# Nanobody binding to a DUF1353 domain-containing protein

The target is a DUF1353 domain-containing protein from Alphaproteobacteria.

Target sequence: MERFPDELVLRKLNGSEWEVQARFRYWSARLLWWIEVPAGFTTDLASIPWFGRWYVSVDGDHTKAAVVHDYLYTRASAATFPSLTRREADRVFREALRLRGVGPIKTWIMYAAVRIGGGRMYRDE

Starting nanobody, numbered sequentially along the chain: QVQLQESGGGLVQAGGSLRLSCAASERISSDYLMGWFRQGPGKEREFAAAINWRVSVTYYADSVKGRFTISRDNDKNTVYLQMNSLKPDDTAVYYCAAYVPSSSSLSDLELADYYWGQGTQVTVSS

Structure prediction before any mutation:
């Protein structure tokens, strides 16, 4: 079963923002459910630590996981996952990073960064 | 083989509430969702609500969202469906299920990993 069946297609907006151009799905074994990121979703890729943002690429191993994680942090995702906690969203991020082949050290660094709390409140929007 | 036993169905007036229970005869693997389907008169069976045992995340059909609440008792292998603000359209046989959803559909009932209860009737009068 393909856990990331879609290509991630991003268009750069002004500044540090990106827009998802086509529906992008991830099957999470932790949730036993599809996470469906809609076309038009905008993100600044906040799940990628600031020291790694110069590496941001539409083809990067970690970029697909970051888009999913940014989506789970929004109130829009609560329509599907109303009881999803920040901790579980962060664990889904770790799951996705490993599925993309991100090495264990980099995975721990990225996971720790989102656990410590980047620049925004979970589902505060 | 796991057996699921529903209880709590009955007759209620519109706007009322009911609480359904589903007890499993033994512990269900955390790889399964546990939840509720319903089949109204002359309608096909439809998904209502499910809970993920591993992470306690809940899922709802749009038709019941905000009115129904699914919960679980970790110690008793039991899930509950609290149904509030009931409407005549909620009249159905409610089936408890333990299942693994397909990667393409929540309503794929041809999977061998399903366990079904016998159903409990809920009738909502005008």
């Amino acid at each position: 079963m393909e856990r990331f069946p879609d290509e991630l297609v991003l268009r750069k907006l002004n500044g540090s923002e990106w827009e998802v151009q086509a529906r992008f799905r991830y099957w999470s074994a932790r949730l036993l459910w599809w996470i469906e990121v809609p076309a038009g979703f905008t993100t600044d890729l906040a799940s990628i630590p600031w020291f790694g943002r110069w590496y941001v690429s539409v083809d990067g191993d970690h970029t697909k996981a970051a888009v999913v994680h940014d989506y789970l942090y929004t109130r829009a995702s609560a329509a599907t996952f109303p009881s999803l906690t920040r901790r579980e969203a962060d664990r889904v991020f770790r799951e996705a990073l490993r599925l993309r082949g991100v090495g264990p050290i980099k995975t721990w660094i990225m996971y720790a960064a989102v656990r410590i709390g980047g620049g925004r409140m979970y589902r505060d929007e | 083989q796991v057996q699921l036993q529903e209880s709590g169905g009955g007759l209620v007036q519109a706007g009322g509430s009911l609480r359904l229970s589903c007890a499993a005869s033994e512990r269900i693997s955390s790889d399964y969702l546990m939840g509720w389907f319903r089949q109204g008169p002359g309608k096909e069976r439809e998904f209502a609500a499910a809970i993920n045992w591993r992470v306690s995340v809940t899922y709802y059909a749009d038709s019941v969202k905000g009115r129904f609440t699914i919960s679980r008792d970790n110690d008793k292998n039991t899930v509950y469906l609290q149904m509030n603000s009931l409407k005549p359209d909620d009249t159905a046989v409610y089936y408890c299920a333990a299942y693994v959803p397909s990667s393409s559909s929540l309503s794929d009932l041809e999977l061998a990993d399903y366990y079904w209860g016998q159903g409990t009737q809920v009738t909502v009068s005008s």

All structures here are computed models of target and binder, so the binding outcomes are predictions rather than measurements.

## The CDR loops against the target's tryptophans

Trial 1 makes L33V/N52S/S102V/S103A in the starting design, our first incumbent (the best design so far). In CDR1, L33 rests against target L32 and W33, while N52 of CDR2 hydrogen-bonds to the target backbone at R30 and L31. In CDR3, S102 has no steady partner, and S103 touches target M1 and makes a backbone hydrogen bond to target W34.

Compared with the incumbent, this variant is the weaker predicted binder, and the model cannot place it confidently. The shorter serine at 52 may fail to reach the target backbone, but the four changes cannot be judged separately.

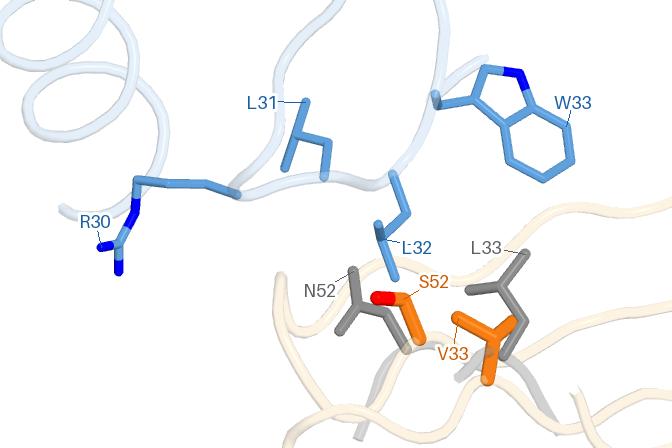
L33V/N52S overlaid on the incumbent's pose, with old side chains gray, new ones orange, and target R30, L31, L32 and W33 blue. In every panel, a dashed line is a polar contact in that particular model; the description keeps to bonds found in a majority of the models.

Trial 2, P101W/S102M/S103T, alters two of the same serines along with P101, which lies against target W27. For predicted binding, the combination is harmful. No reliable pose emerges. Trading a rigid proline for a bulky tryptophan might reshape CDR3, though either neighboring substitution could also be responsible.

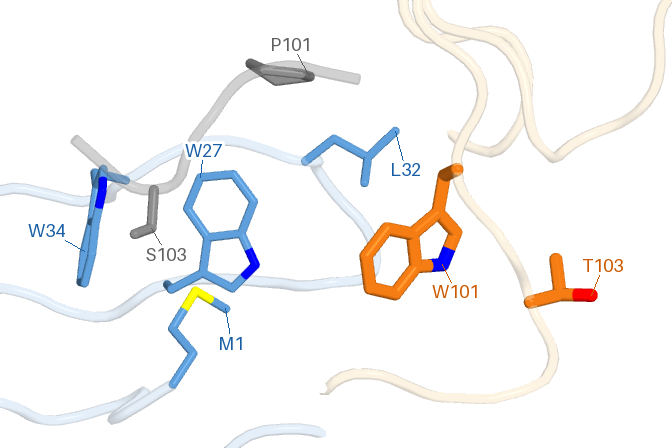
P101W/S103T overlaid on the incumbent's pose, near target M1, W27, L32 and W34.

Trial 3, V55Y, replaces a CDR2 valine that leans on target E88. Modeled binding comes out weaker than for the incumbent. The variant's placement is uncertain, but a large aromatic ring may fit poorly where the compact valine sat.

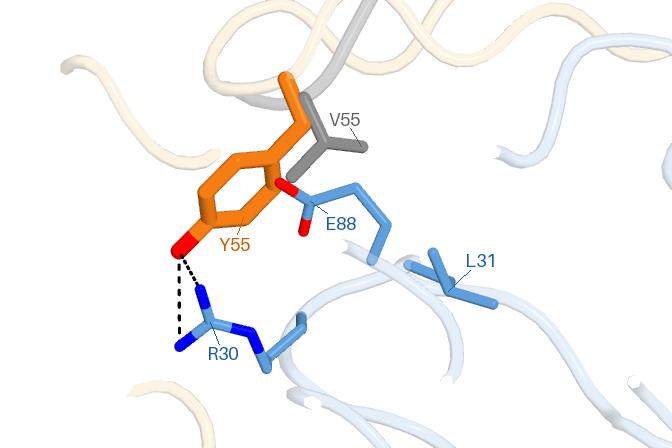
V55Y beside target R30, L31 and E88.

## CDR3 and the target's N-terminus

Trial 4, S103D, changes only the serine next to target M1 and W34. S103D weakens predicted binding and leaves the pose unresolved. A plausible reason is that a carboxylate must give up water to sit among these largely nonpolar side chains and gets little in return.

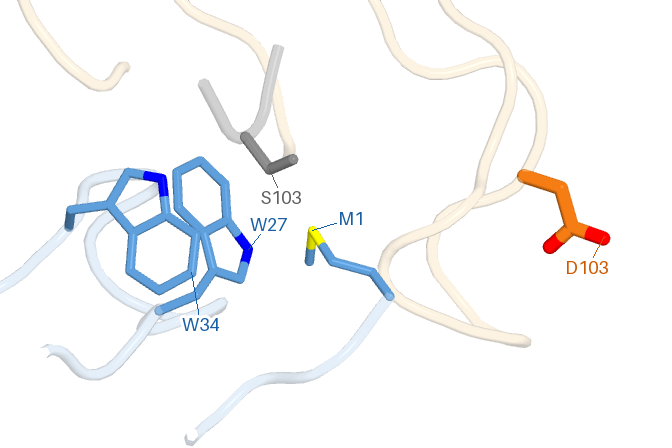
S103D overlaid on the incumbent's pose, near target M1, W27 and W34.

Trial 5, S103M, replaces the same serine beside target M1 and W34. Once it is made, the computed interaction is strengthened, and this variant becomes the incumbent.

M103 nestles against target M1, R3, W27 and W34. Elsewhere, binder Y60 gains contact with target P82, and binder P101 with target L32. Methionine is long, flexible and nonpolar, so it can probably mold itself to the surface between the target's N-terminal loop and the two tryptophans. Serine would be too short for this, and aspartate both short and charged.

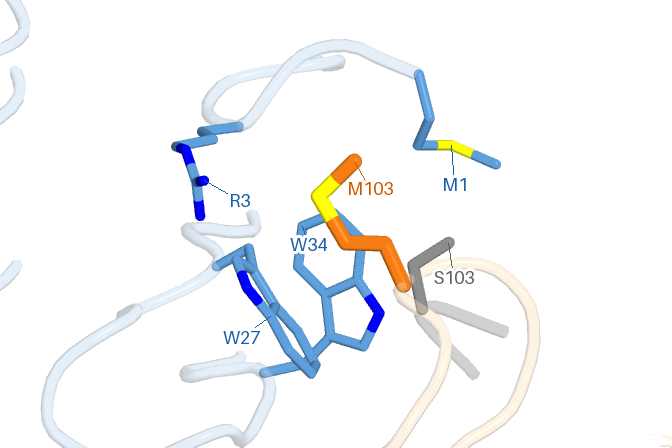
S103M among target M1, R3, W27 and W34.

## CDR2 and the length of CDR3

Trial 6, V57A, trims a CDR2 valine that only grazes target L31, F81, S83 and L84. Engagement with the target is predicted to fade sharply. The model finds no dependable pose, and such light contacts do not explain so large a loss.

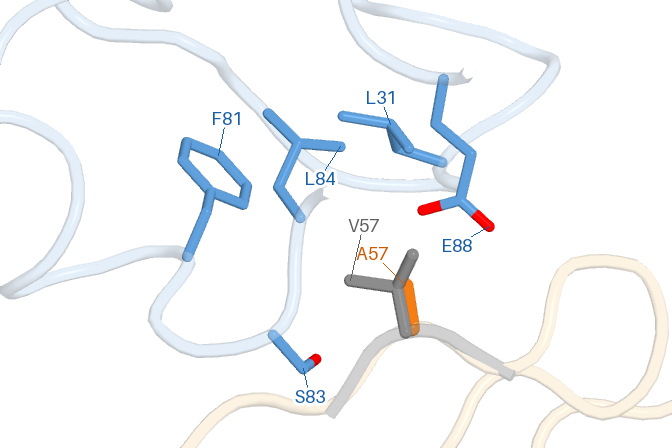
V57A overlaid on the incumbent's pose, near target L31, F81, S83 and L84.

Trial 7, Y59D, changes a CDR2 tyrosine that hydrogen-bonds to the backbone of target L31 and lies against target W33 and F81. Set beside the incumbent, the variant is by far the weaker predicted binder. It cannot be positioned with confidence. Aspartate has neither tyrosine's ring nor its reach, and probably puts a charge against an aromatic surface.

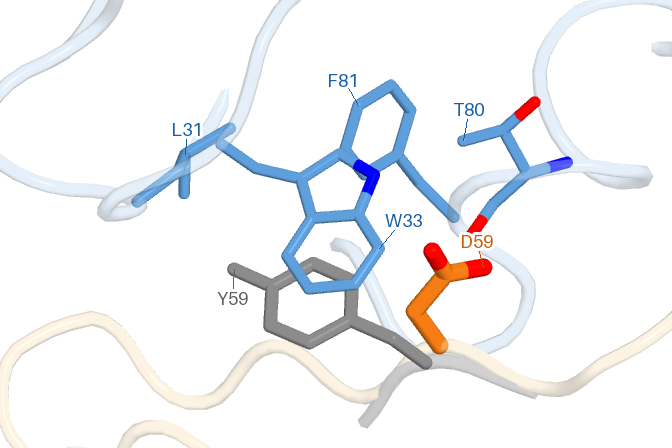
Y59D overlaid on the incumbent's pose, near target L31, W33, T80 and F81.

Trial 8 is N52S/S102G/M103G/S104F. N52 bonds to the target backbone at R30 and L31, S102 brushes target W27, M103 covers target M1, R3, W27 and W34, and S104 touches target M1. For modeled binding, the set is very harmful, and no clear pose results. The glycines remove the methionine's packing and may loosen CDR3, although no single substitution can be blamed.

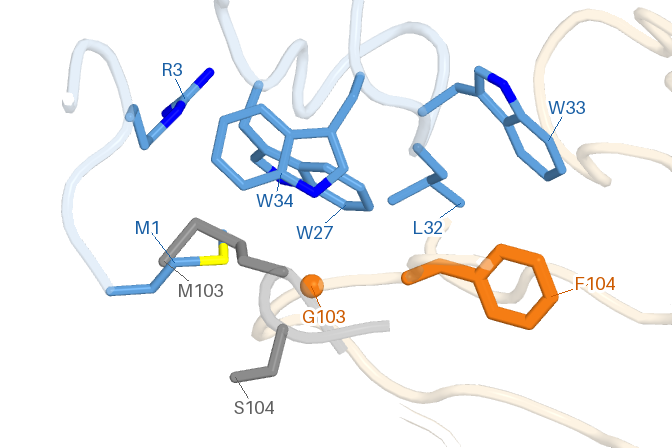
M103G/S104F beside target M1, R3, W27 and W34.

Trial 9, Y99G, removes a CDR3 side chain that has no lasting contact with the target. Predicted binding comes out about equal to the incumbent's, and the substitution is not kept. G99 also lacks a steady partner, which suggests that an aromatic ring contributes little to binding from this position.

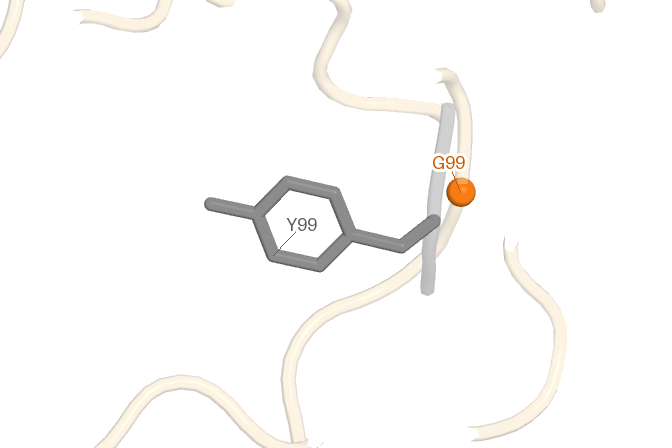
Y99G, with no target residue near enough to draw.

Trial 10, Y59M, revisits the tyrosine that meets target W33, F81 and the L31 backbone. Y59M greatly weakens predicted binding, and the pose is again uncertain. Since methionine and aspartate both fare badly, unwanted charge cannot be the whole explanation. The site appears to need tyrosine's flat ring, its hydroxyl, or both.

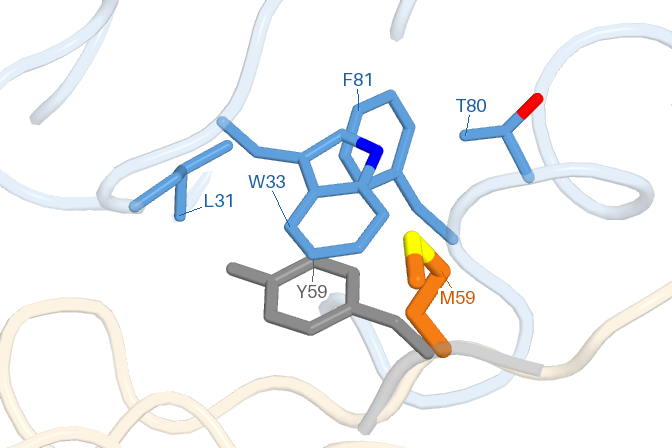
Y59M overlaid on the incumbent's pose, near target L31, W33, T80 and F81.

Trial 11, E110D, shortens an acidic CDR3 residue with no consistent partner on the target. With this change, the computed interaction is essentially preserved, and the incumbent stays. D110 keeps the charge and likewise makes no steady contact, so the target probably sees little difference.

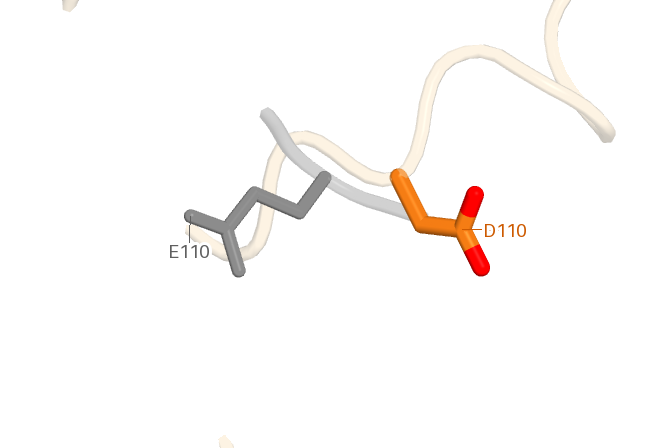
E110D, with no target residue near enough to draw.

Trial 12 makes N52S alone, at the asparagine bonded to the backbone of target R30 and L31. Engagement is expected to fall steeply, and the model settles on no trustworthy pose. Serine can form hydrogen bonds too, but it is shorter and probably cannot reproduce the amide's geometry. This substitution may therefore have contributed to the losses in trials 1 and 8.

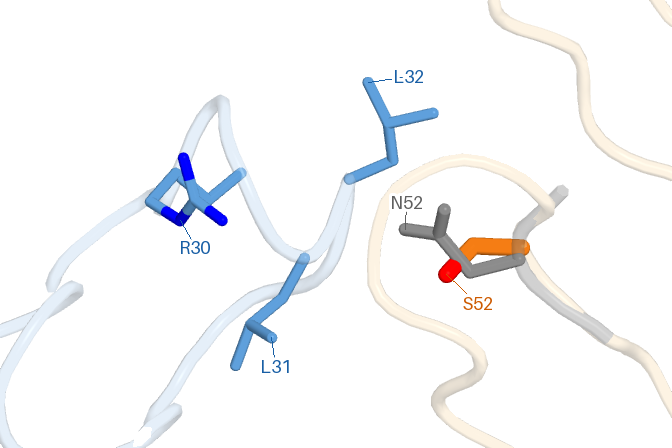
N52S overlaid on the incumbent's pose, near target R30, L31 and L32.

## The interface rim and the surroundings of target W33

Trial 13 combines V57A/V100R/E110D. V57 lightly touches target L31, F81, S83 and L84, while V100 and E110 in CDR3 have no steady contacts. This variant is a stronger predicted binder than the incumbent and replaces it, so all three substitutions join S103M.

A57 just reaches target L31 and S83, and binder S56 gains a hydrogen bond to the backbone of target S83. R100 and D110 find no lasting partners. Recall that V57A alone was very damaging and E110D alone was neutral. R100 may change how the loops are presented, but it is not tested alone, and the contacts do not explain the reversal. The effects of substitutions need not add up.

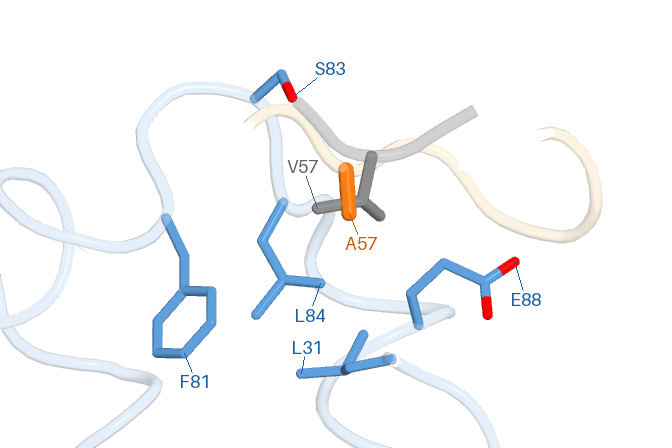
V57A beside target L31, F81, S83 and L84.

Trial 14 is V55F/S56G/L106D. V55 rests on target E88, S56 bonds to the backbone of target S83, and L106 in CDR3 lies against target W27 and W33. For predicted binding, these substitutions are severely harmful, and the variant has no convincing placement.

Each change offers a possible cause. F55 adds a ring, as Y55 did in trial 3, G56 loses a hydrogen-bonding side chain, and D106 brings a charge to two tryptophans. The trial cannot distinguish among them.

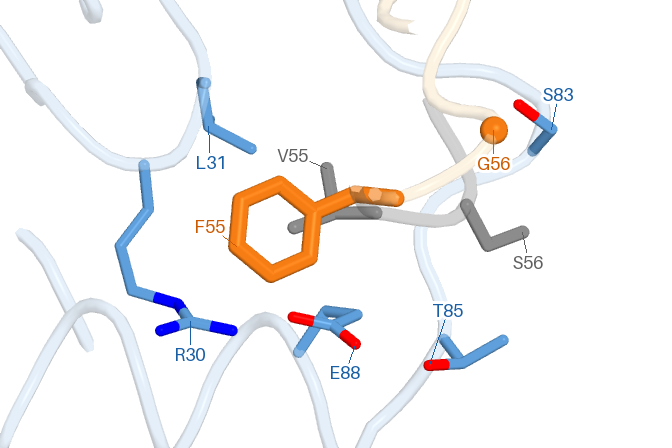
V55F/S56G overlaid on the incumbent's pose, near target R30, L31, S83 and E88.

Trial 15 makes L33A/S107I/A112D/Y114D. Binder L33 sits against target L32 and W33, whereas the three CDR3 residues have no steady contacts. Modeled binding comes out stronger than for the incumbent, and all four substitutions are carried forward.

The pose shifts. A33 keeps contact with target W33, and I107, D112 and D114 still lack stable partners. Binder D31 now meets target L32, binder N52 meets target W33, and binder R54 bonds to the backbone of target R30. In exchange, N52 loses its bond to that same backbone position, framework F47 leaves target W33, and V55 leaves target E88. The smaller alanine may let the binder settle differently around the tryptophan, but indirect effects from CDR3 are also possible.

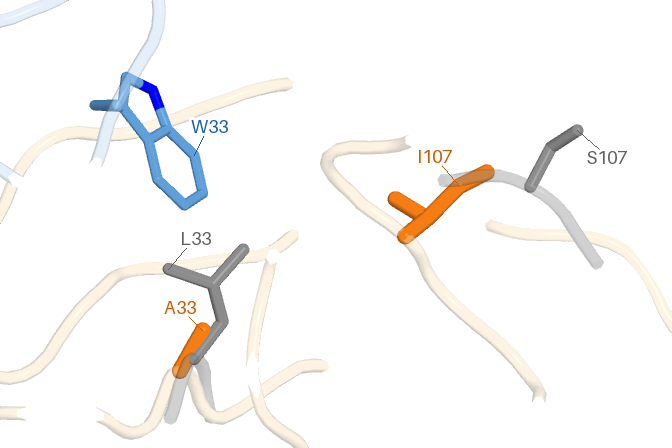
L33A/S107I with target W33, the previous binder overlaid on the new pose.

## The interface as a whole

The best design is that of trial 15, which carries L33A/V57A/V100R/S103M/S107I/E110D/A112D/Y114D. It is predicted to bind far better than the starting nanobody, and its interface is modeled with confidence.

Final sequence: QVQLQESGGGLVQAGGSLRLSCAASERISSDYAMGWFRQGPGKEREFAAAINWRVSATYYADSVKGRFTISRDNDKNTVYLQMNSLKPDDTAVYYCAAYRPSMSSLIDLDLDDDYWGQGTQVTVSS

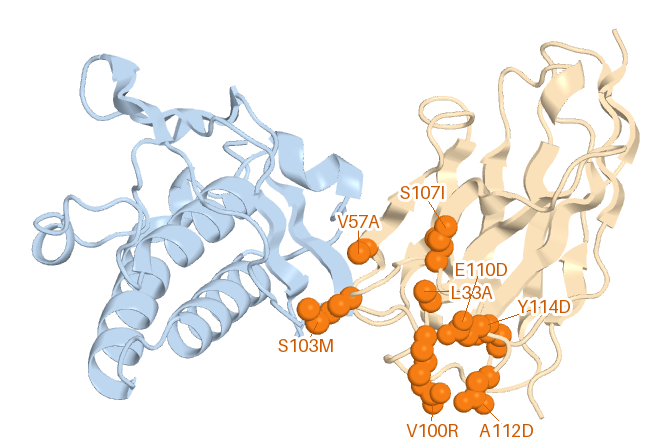
The final complex, with the target pale blue, the binder pale orange, and side chains that differ from the start as orange spheres.

The predictions favor a binder that covers the target's strand tryptophans, W27, W33 and W34, with largely nonpolar side chains. Binder position 103 does best with a long, flexible methionine, the only single substitution to improve predicted binding. In the final model it spans target M1, E2, R3, W27 and W34 and makes a backbone hydrogen bond to W34. Binder L106 touches all three tryptophans, and A33, N52, A57, Y59 and P101 gather around target W33.

In CDR2, the predictions favor keeping asparagine at 52 and tyrosine at 59, with compact valine at 55. Hydrogen bonds to the target backbone appear to hold this loop in register: binder N52 to target L31, R54 to target R30, and T58 to target A79 and T80. Alanines at binder positions 33 and 57 are supported only together with their accompanying substitutions.

The predictions argue against aspartate at 59 or 103, methionine at 59, serine at 52 and tyrosine at 55. Phenylalanine at 55, tryptophan at 101 and aspartate at 106 are also suspect, though each was tried only in combination.